# A minibinder interface with 6-carboxy-5,6,7,8-tetrahydropterin synthase

Target, 6-carboxy-5,6,7,8-tetrahydropterin synthase from Macrococcus canis: MSLDQIQNKTSAYYRQAIDIEVDFQFKTSNRIFFPGNHYKDLVDHSYSFTLTVTSNVDEYGLGIDFFEIRRLYNEHIAPTVNAPIINEVLPHINTTVENLCYFLWQSFDKVLPETVSIQSIVLSENDTHRAILKREYLNNGGLL

Starting minibinder, 73 residues: NPADREVAEQLREGIADLERMRDDPDANPIEVMMKGFDLSFVAVKNADSGDPEVRRLIAQARAILRAYGEANQ

Co-folded model of the target and the binder:
């Protein structure tokens, strides 16, 4: 049997919710401030993050299109986070991984279709440090 | 140009929101941060605009965002 012999299928059952994870990377230079007039510079630093969204599965067994999520990121969000120096595009905040999680959340919320909901953003500064923003934290803070 | 007018209105609204919140002792710091993100998003997306009013508003948006950053020192 070969893949060519597989027939097209659809499902007659109602749709079910599922969480989908999509991984992203961006590169920027970043000055991070600490108490006592100290700072840390990350030069041409690579960040990675995972977006988790809840989507309904359609009659083909498909949730939201992964390529559409990536297209929306590349078109609308990537220019900000891939800026040469992220402090220059987000000058109102200290550009910590914690605050960048909020920025990524807000950015995706503006571009994703209303039929999906963001569950978490996990932003890794490096292999050992990451911040996690979960939907429940925003609900508890009255931000949703 | 209708697109340029829509962008200008988004920038004006975002600037006005941050101006209002600057003097509000009850303003939620996270809400201020989120409004700043919205304004930055519009400014970055339209950085190459040829429209003079949009360009002026982007400069104004960056100025208020920098002022917030300095006030947090």
């Amino acid at each position: 049997m070969s893949l060519d012999q597989i027939q097209n299928k659809t499902s007659a059952y109602y749709r079910q919710a599922i969480d989908i994870e999509v991984d992203f990377q961006f590169k920027t230079s970043n000055r991070i401030f600490f108490p006592g007039n100290h700072y840390k510079d990350l030069v041409d630093h690579s960040y990675s993050f995972t977006l988790t969204v809840t989507s309904n599965v359609d009659e083909y067994g498909l949730g939201i299109d992964f390529f559409e999520i990536r297209r929306l990121y590349n078109e609308h969000i990537a220019p900000t986070v891939n800026a040469p120096i992220i402090n220059e595009v987000l000058p109102h905040i200290n550009t910590t991984v914690e605050n960048l999680c909020y920025f990524l959340w807000q950015s995706f919320d503006k571009v994703l279709p209303e039929t999906v909901s963001i569950q978490s953003i996990v932003l890794s500064e490096n292999d050992t440090h990451r911040a996690i923003l979960k939907r429940e934290y925003l609900n508890n803070g009255g931000l949703l | 140009n209708p697109a340029d007018r829509e962008v200008a209105e988004q920038l004006r609204e975002g600037i006005a929101d941050l101006e209002r919140m600057r003097d509000d002792p009850d303003a939620n710091p996270i809400e201020v941060m989120m409004k700043g993100f919205d304004l930055s998003f519009v400014a970055v997306k339209n950085a190459d605009s040829g429209d003079p009013e949009v360009r002026r508003l982007i400069a104004q948006a960056r100025a208020i965002l920098r002022a917030y950053g300095e006030a947090n020192q």

The target site combines a loop containing Leu90, Pro91, His92 and Ile93 with a helical surface bearing Tyr102, Phe103, Gln106 and Lys110. The binder's second helix lies across both parts, while its third helix meets the loop. All structures and effects described here are computational predictions, and none has been confirmed by experiment.

Each candidate is made from, and compared with, the best design so far, called the template. The starting design is the first template.

## The second helix and the helical surface

The first candidate carries D38P. Binder Asp38, in the second helix, hydrogen-bonds to target Gln106 and lies against Lys110 in a salt bridge. As a variant of the template, D38P is a weaker predicted binder and is set aside. The binder adopts a different pose, with its proline against target His92. Proline cannot replace either polar interaction and tends to distort helices, and both effects may contribute.

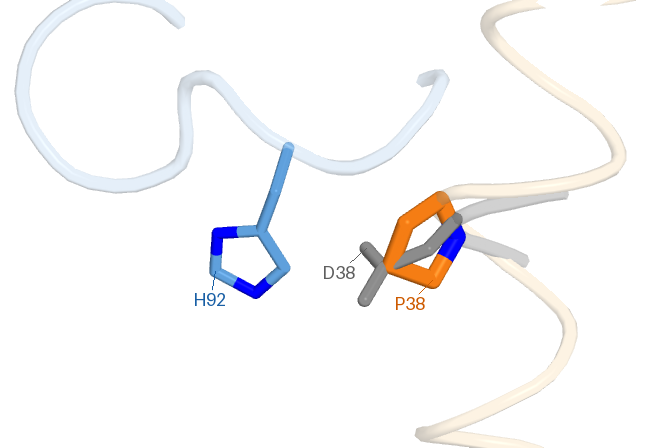
D38P near target His92, with the old binder laid onto the new pose, the old side chain in gray, the new one in orange and the target in blue. Dashes in these pictures mark polar contacts in a single prediction; the description keeps to bonds found in a majority of the models.

E31K reverses the charge of binder Glu31, a second-helix residue with no persistent target contact. Predicted binding is about flat against the template, which keeps its glutamate. The new lysine reaches target Leu143, but this contact apparently adds little, perhaps because it lies at the rim of the site.

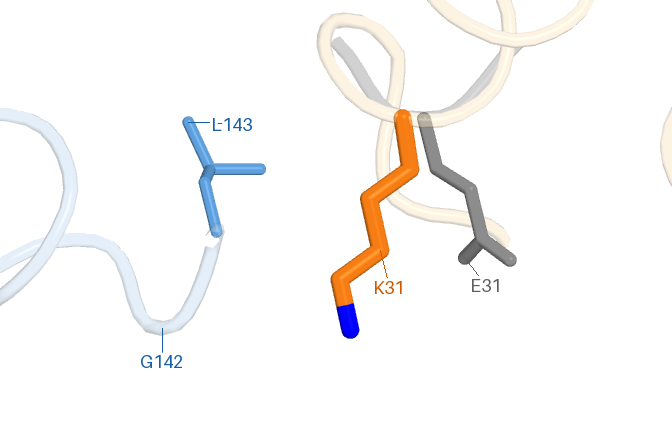
E31K beside target Gly142 and Leu143.

D38Y puts an aromatic ring in place of the binder aspartate that pairs with target Gln106 and Lys110. Computed affinity stands far below that of the template, and the mutation is dropped. No reliable pose emerges. Tyrosine is bulky and uncharged, so crowding and loss of the salt bridge are plausible causes.

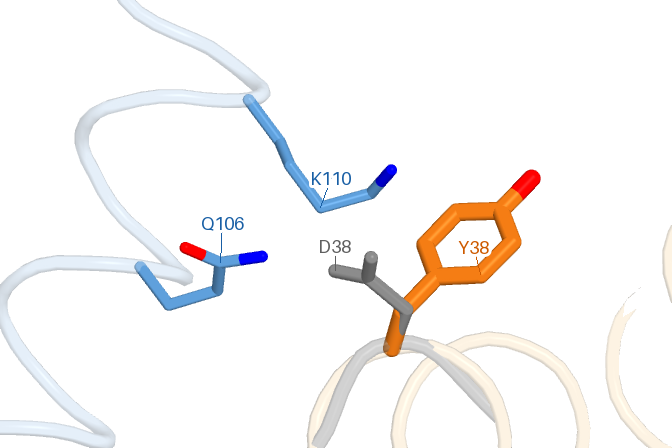
D38Y laid onto the earlier design's pose, with target Gln106 and Lys110.

F37I and G69L are introduced together. Binder Phe37 sits between the target's loop and helix, touching Leu90, His92, Ile93, Tyr102, Phe103 and Gln106, while Gly69 in the binder's third helix only grazes target Pro91 and His92. This candidate is predicted to be a much weaker binder, so the template stays. Its placement is uncertain. Isoleucine may underfill the ring's space, or leucine may crowd the loop, and the pair does not separate these possibilities.

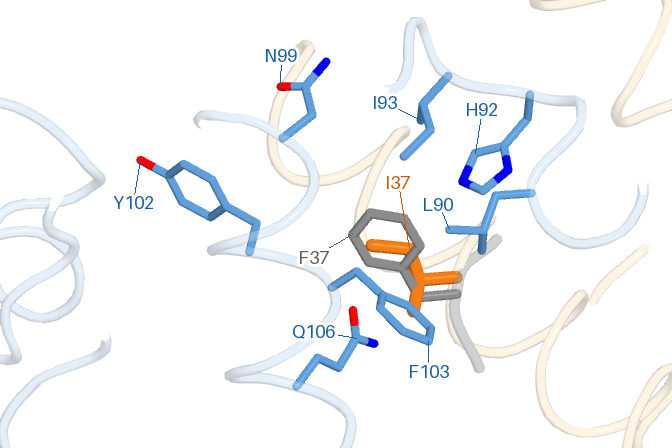
F37I among target Leu90, His92, Ile93, Tyr102 and Phe103.

I30F enlarges binder Ile30, which rests on target Tyr102 and Leu143 near the start of the second helix. Predicted binding is up, and this candidate becomes the template. Binder Phe30 keeps the contact with target Tyr102 but not with Leu143. Elsewhere, binder Phe41 gains a contact with target Ser107, and binder Met34 leaves target Tyr102. Packing between two aromatic rings may explain the gain, although the adjustments along the helix could also matter.

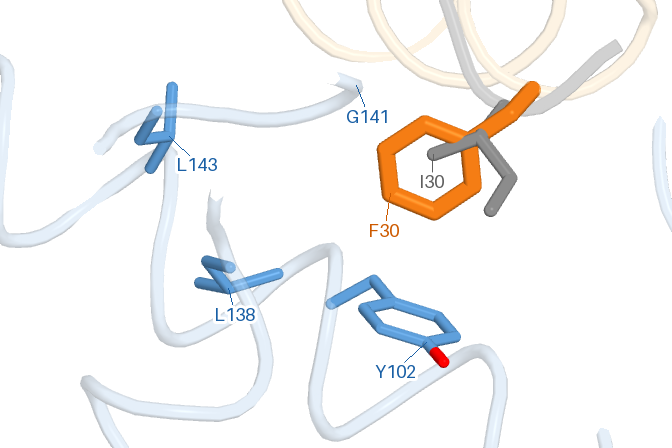
I30F with target Tyr102, Leu138, Gly141 and Leu143.

## The His92 loop and the adjoining pocket

The next candidate combines G36S and L65I. Binder Gly36, in the second helix, makes glancing contact with target His92, and binder Leu65, in the third, lies against target Pro91 and His92. Modelled affinity falls far below that of the template, and neither mutation is kept. The complex has no dependable geometry. Added bulk at position 36 or altered branching at position 65 could each disturb the fit around the loop.

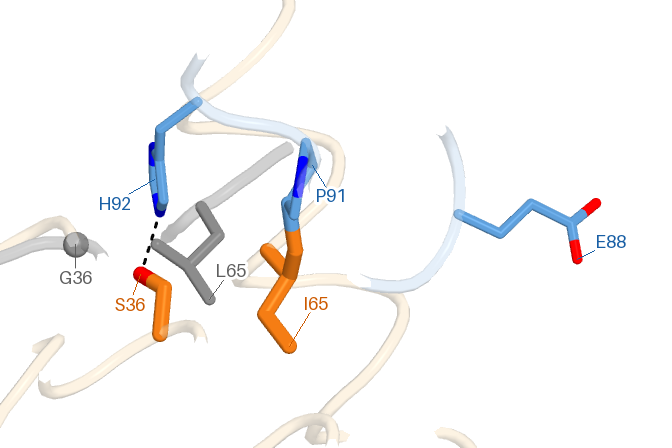
L65I and G36S with target Glu88, Pro91 and His92.

F37W expands the ring of binder Phe37, which now contacts target Leu90, His92, Ile93, Tyr102 and Phe103 and hydrogen-bonds through its backbone to His92. The variant is expected to be a far weaker binder than the template and is discarded. It cannot be placed with confidence. Tryptophan preserves aromatic character, which suggests that the pocket also selects for size and shape.

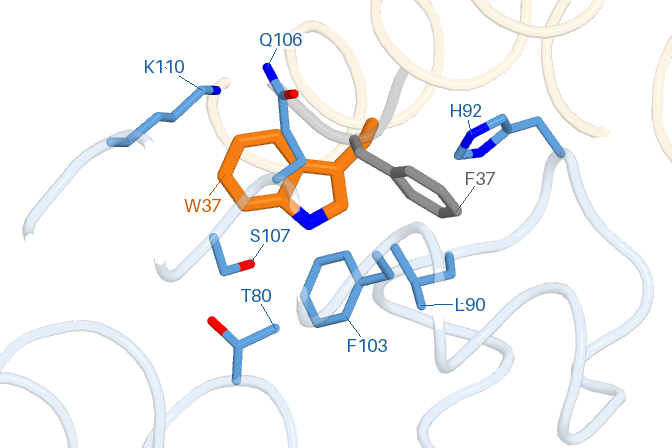
F37W among target Leu90, His92, Phe103, Gln106 and Lys110.

G36N adds an amide side chain where binder Gly36 skims target His92. Computed binding is sharply down against the template, so glycine stays. No convincing pose is found. Because this mutation is made alone, it points to position 36 itself, where the absence of a side chain probably lets the helix approach the loop.

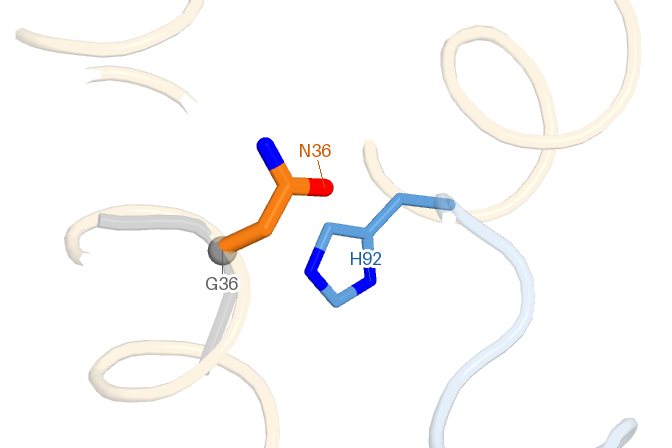
G36N laid onto the earlier design's pose, beside target His92.

F37D substitutes a short, charged side chain for the binder ring that spans the pocket from target Leu90 to Phe103. Predicted affinity stands far below that of the template, which is retained. Binder Asp37 keeps the backbone hydrogen bond to target His92 and adds a side-chain one, but its packing is reduced to target Phe103. Binder Asp38 gains packing against target Lys110, while binder Met33 loses its backbone bond to target His92. The added hydrogen bond seems a poor exchange for lost packing and a charge in largely nonpolar surroundings.

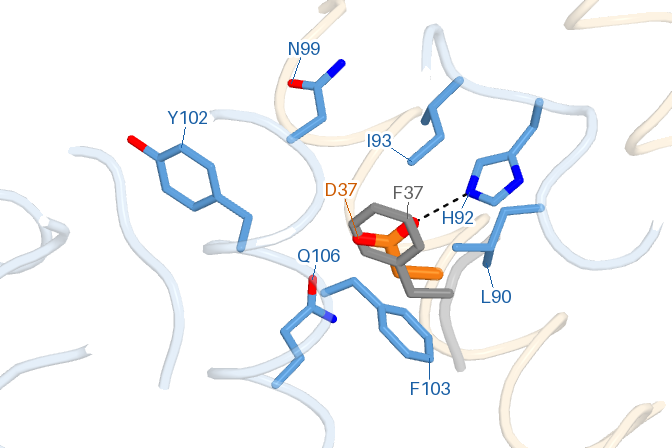
F37D with target Leu90, His92, Ile93, Tyr102 and Phe103.

F37T places a small, neutral residue at the same binder position, where phenylalanine touches both the target's loop and its helix. This variant is a much weaker binder in the prediction and is not adopted. The threonine bonds to target His92 through both backbone and side chain and touches Phe103 and Gln106. Binder Phe30 gains a contact with target Leu143, but binder Val44 loses target Pro79 and Thr80. Since threonine is uncharged, incomplete filling of the pocket is a likely problem shared with aspartate.

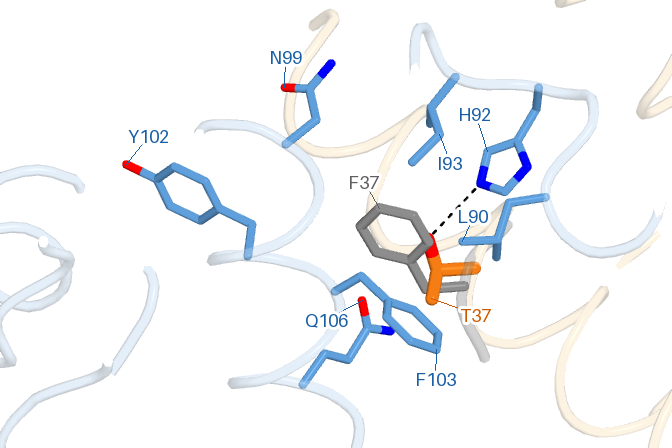
F37T with target His92, Tyr102, Phe103 and Gln106.

G36Q puts a longer, more flexible amide at the binder glycine that lightly touches target His92. Predicted binding is far down, and the template is unchanged. The binding mode is unresolved. As with asparagine, the simplest reading is that there is too little room beside the histidine.

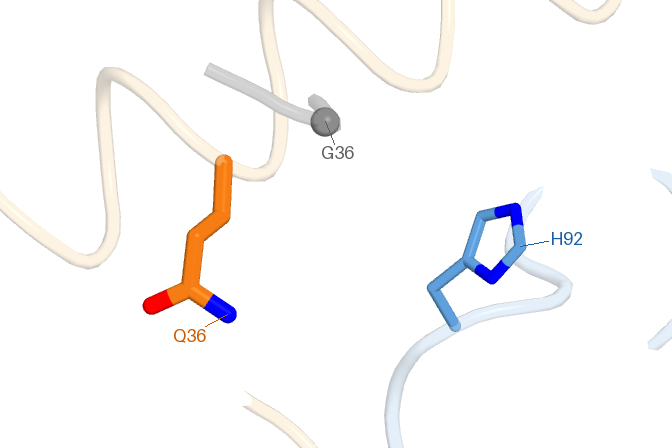
G36Q next to target His92.

## The Tyr102 patch and the Pro91 edge

F30S and G69I alter opposite sides of the interface. Binder Phe30 lies on target Tyr102, and binder Gly69 brushes target Pro91 and His92. Expected affinity lies far below that of the template, and both mutations are dropped. No trustworthy pose is available. Serine gives up the aromatic surface and isoleucine may obstruct the loop, but neither can be blamed individually.

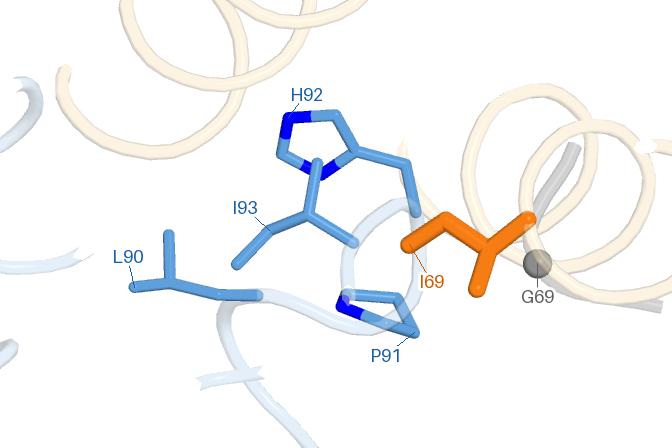
G69I laid onto the earlier design's pose, with target Leu90, Pro91, His92 and Ile93.

M33L changes binder Met33, a second-helix residue that contacts target Ile93, Asn99 and Tyr102 and bonds through its backbone to His92. The candidate is predicted to be a far weaker binder, so methionine remains. Leucine retains only target Tyr102. Binder Met34 and Phe37 also lose their backbone hydrogen bonds, and binder Tyr68 leaves target His92. New packing of binder Met34 on target Tyr102, and of binder Asp38 on target Gln106 and Lys110, does not compensate. The unbranched methionine probably reaches into a recess that leucine cannot enter.

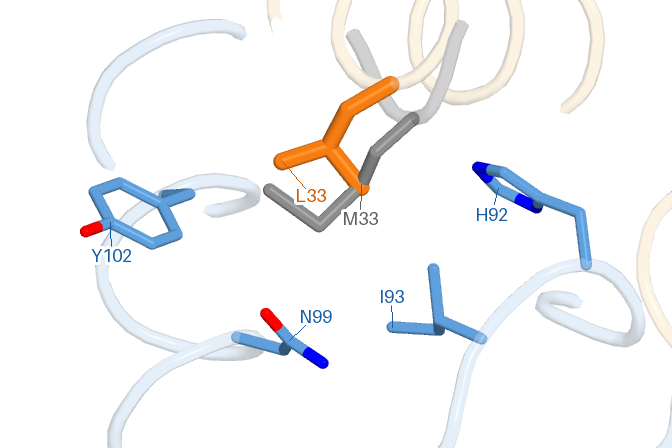
M33L with target His92, Ile93, Asn99 and Tyr102.

M34Y is paired with L65H. Binder Met34, in the second helix, meets target Gln106 through packing and a backbone hydrogen bond, while binder Leu65 covers target Pro91 and His92. Modelled binding is steeply down against the template, and the pair is rejected. The candidate has no well-defined pose. Tyrosine may be too bulky, or histidine too polar for the proline surface.

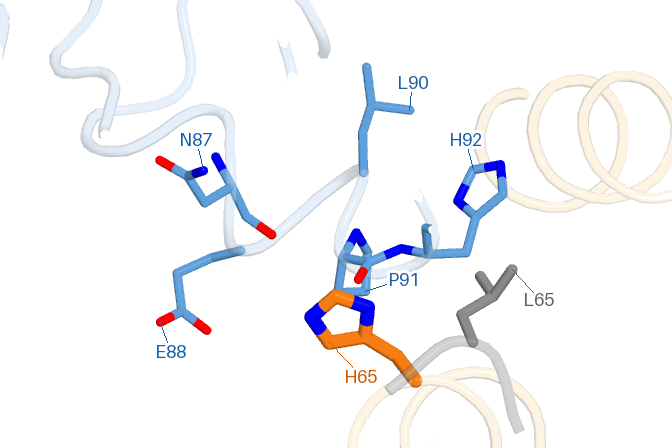
L65H laid onto the earlier design's pose, near target Glu88, Pro91 and His92.

M34F and G69E replace the binder methionine on target Gln106 and the binder glycine at the fringe of target Pro91 and His92. Computed affinity stands far below that of the template, which stays in place. The new contacts cannot be assigned reliably. Glutamate could crowd the loop, as suspected for leucine and isoleucine at position 69, although the rigid ring at position 34 may also cost something.

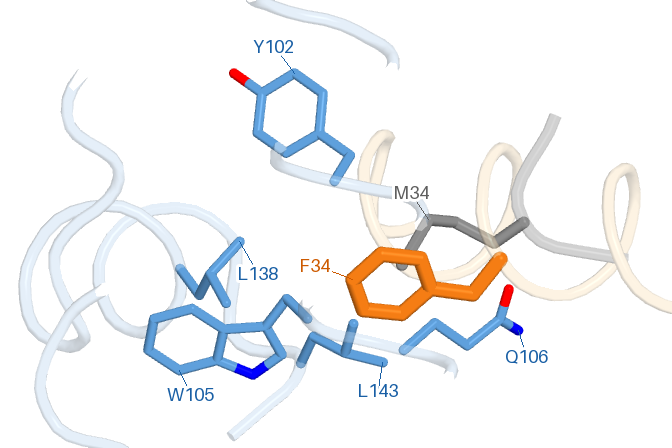
M34F with target Tyr102, Trp105, Gln106 and Leu143.

M34L and R66I come next. Binder Met34 lies against target Gln106, and Arg66 in the binder's third helix now makes only marginal contact with target Pro91. This variant is a stronger predicted binder and becomes the template, carrying both mutations alongside I30F. Binder Leu34 preserves the packing and backbone bond with target Gln106 and also reaches Leu143. Binder Ile66 settles on target Pro91, while binder Phe37 loses its backbone bond to target His92. Added nonpolar contact at both edges is a reasonable explanation, though the share of each mutation is unknown.

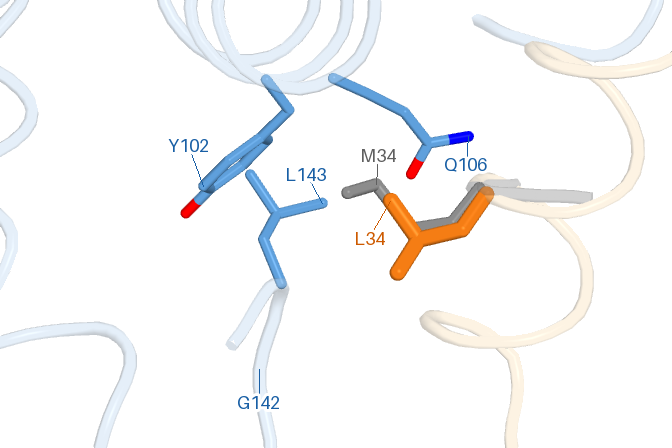
M34L with target Tyr102, Gln106, Gly142 and Leu143.

## The flanks of the loop and the polar contacts

L65Q and Y68N place amides in the third helix, where binder Leu65 touches target Pro91 and His92 and binder Tyr68 leans on that same histidine. Predicted binding is down against the template, and neither is carried forward. The glutamine keeps both loop contacts, whereas the asparagine has no lasting partner. Binder Phe37 regains its backbone bond to target His92, and binder Phe41 picks up target Val111. The decline may reflect the missing ring, the greater polarity at position 65, or both.

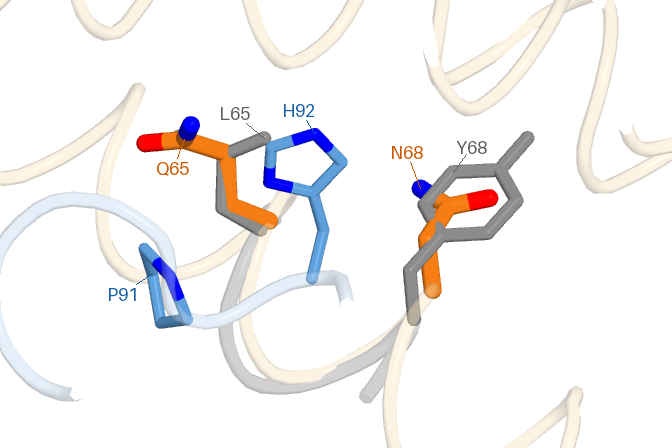
L65Q and Y68N beside target Pro91 and His92.

D38Q is combined with G69F. Binder Asp38 hydrogen-bonds to target Gln106 and forms a salt bridge with Lys110, while binder Gly69 scarcely meets target Pro91 and His92. Predicted affinity stands far below that of the template, and the candidate is set aside. Its pose is indeterminate. Loss of the negative charge and added bulk against the loop are both plausible causes, consistent with earlier mutations at these positions.

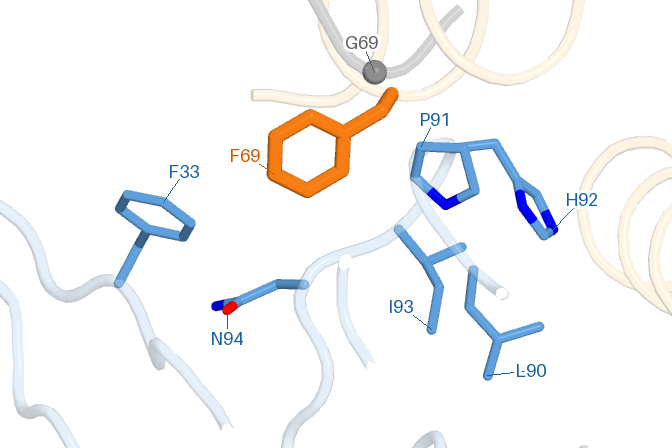
G69F laid onto the earlier design's pose, near target Leu90, Pro91, His92 and Ile93.

S40A removes the hydroxyl with which binder Ser40, in the second helix, hydrogen-bonds to the backbone of target Val89. The variant is predicted to be about as effective a binder as the template, which keeps serine. Alanine makes only faint contact with target Val89 and Leu90. The hydrogen bond appears to offer little net benefit, possibly because water can satisfy the same backbone group.

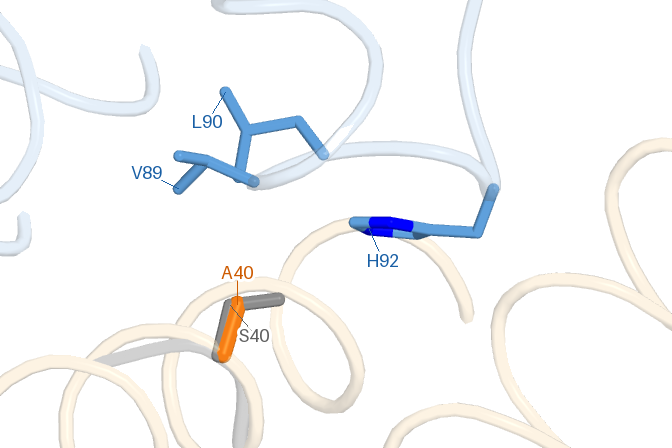
S40A with target Val89, Leu90 and His92.

## The interface as a whole

The best design carries I30F, M34L and R66I. It is predicted to bind far better than the starting design, and its interface is modelled with confidence.

Final sequence: NPADREVAEQLREGIADLERMRDDPDANPFEVMLKGFDLSFVAVKNADSGDPEVRRLIAQARAILIAYGEANQ

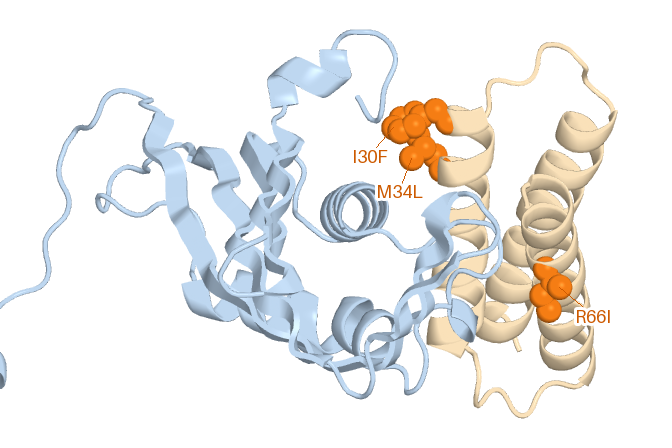
The whole final complex, with the target in pale blue, the binder in pale orange and the side chains that differ from the start as orange spheres.

The predictions favor a closely fitted nonpolar center. Binder Phe37 fills the pocket between the target's His92 loop and its Tyr102 and Phe103, and binder Met33 reaches target Ile93 and Asn99. Beside them, an aspartate at binder position 38 suits target Gln106 and Lys110.

At the edges, the predictions favor phenylalanine at binder position 30 against target Tyr102, and the combination of binder Leu34 and Ile66 against target Leu143 and Pro91, respectively. Binder Leu65 and Tyr68 appear worth keeping on the loop, though the evidence comes only from paired mutations. Lysine at binder position 31 and alanine at 40 are tolerated without a predicted gain.

The changes to avoid in the binder are a larger ring or a small polar residue at 37, leucine at 33, and proline or tyrosine at 38. Glycine is favored at 36, where the binder passes close to target His92. It is also the safer choice at 69, since every candidate with a side chain there has much weaker predicted binding, although each carries a second mutation.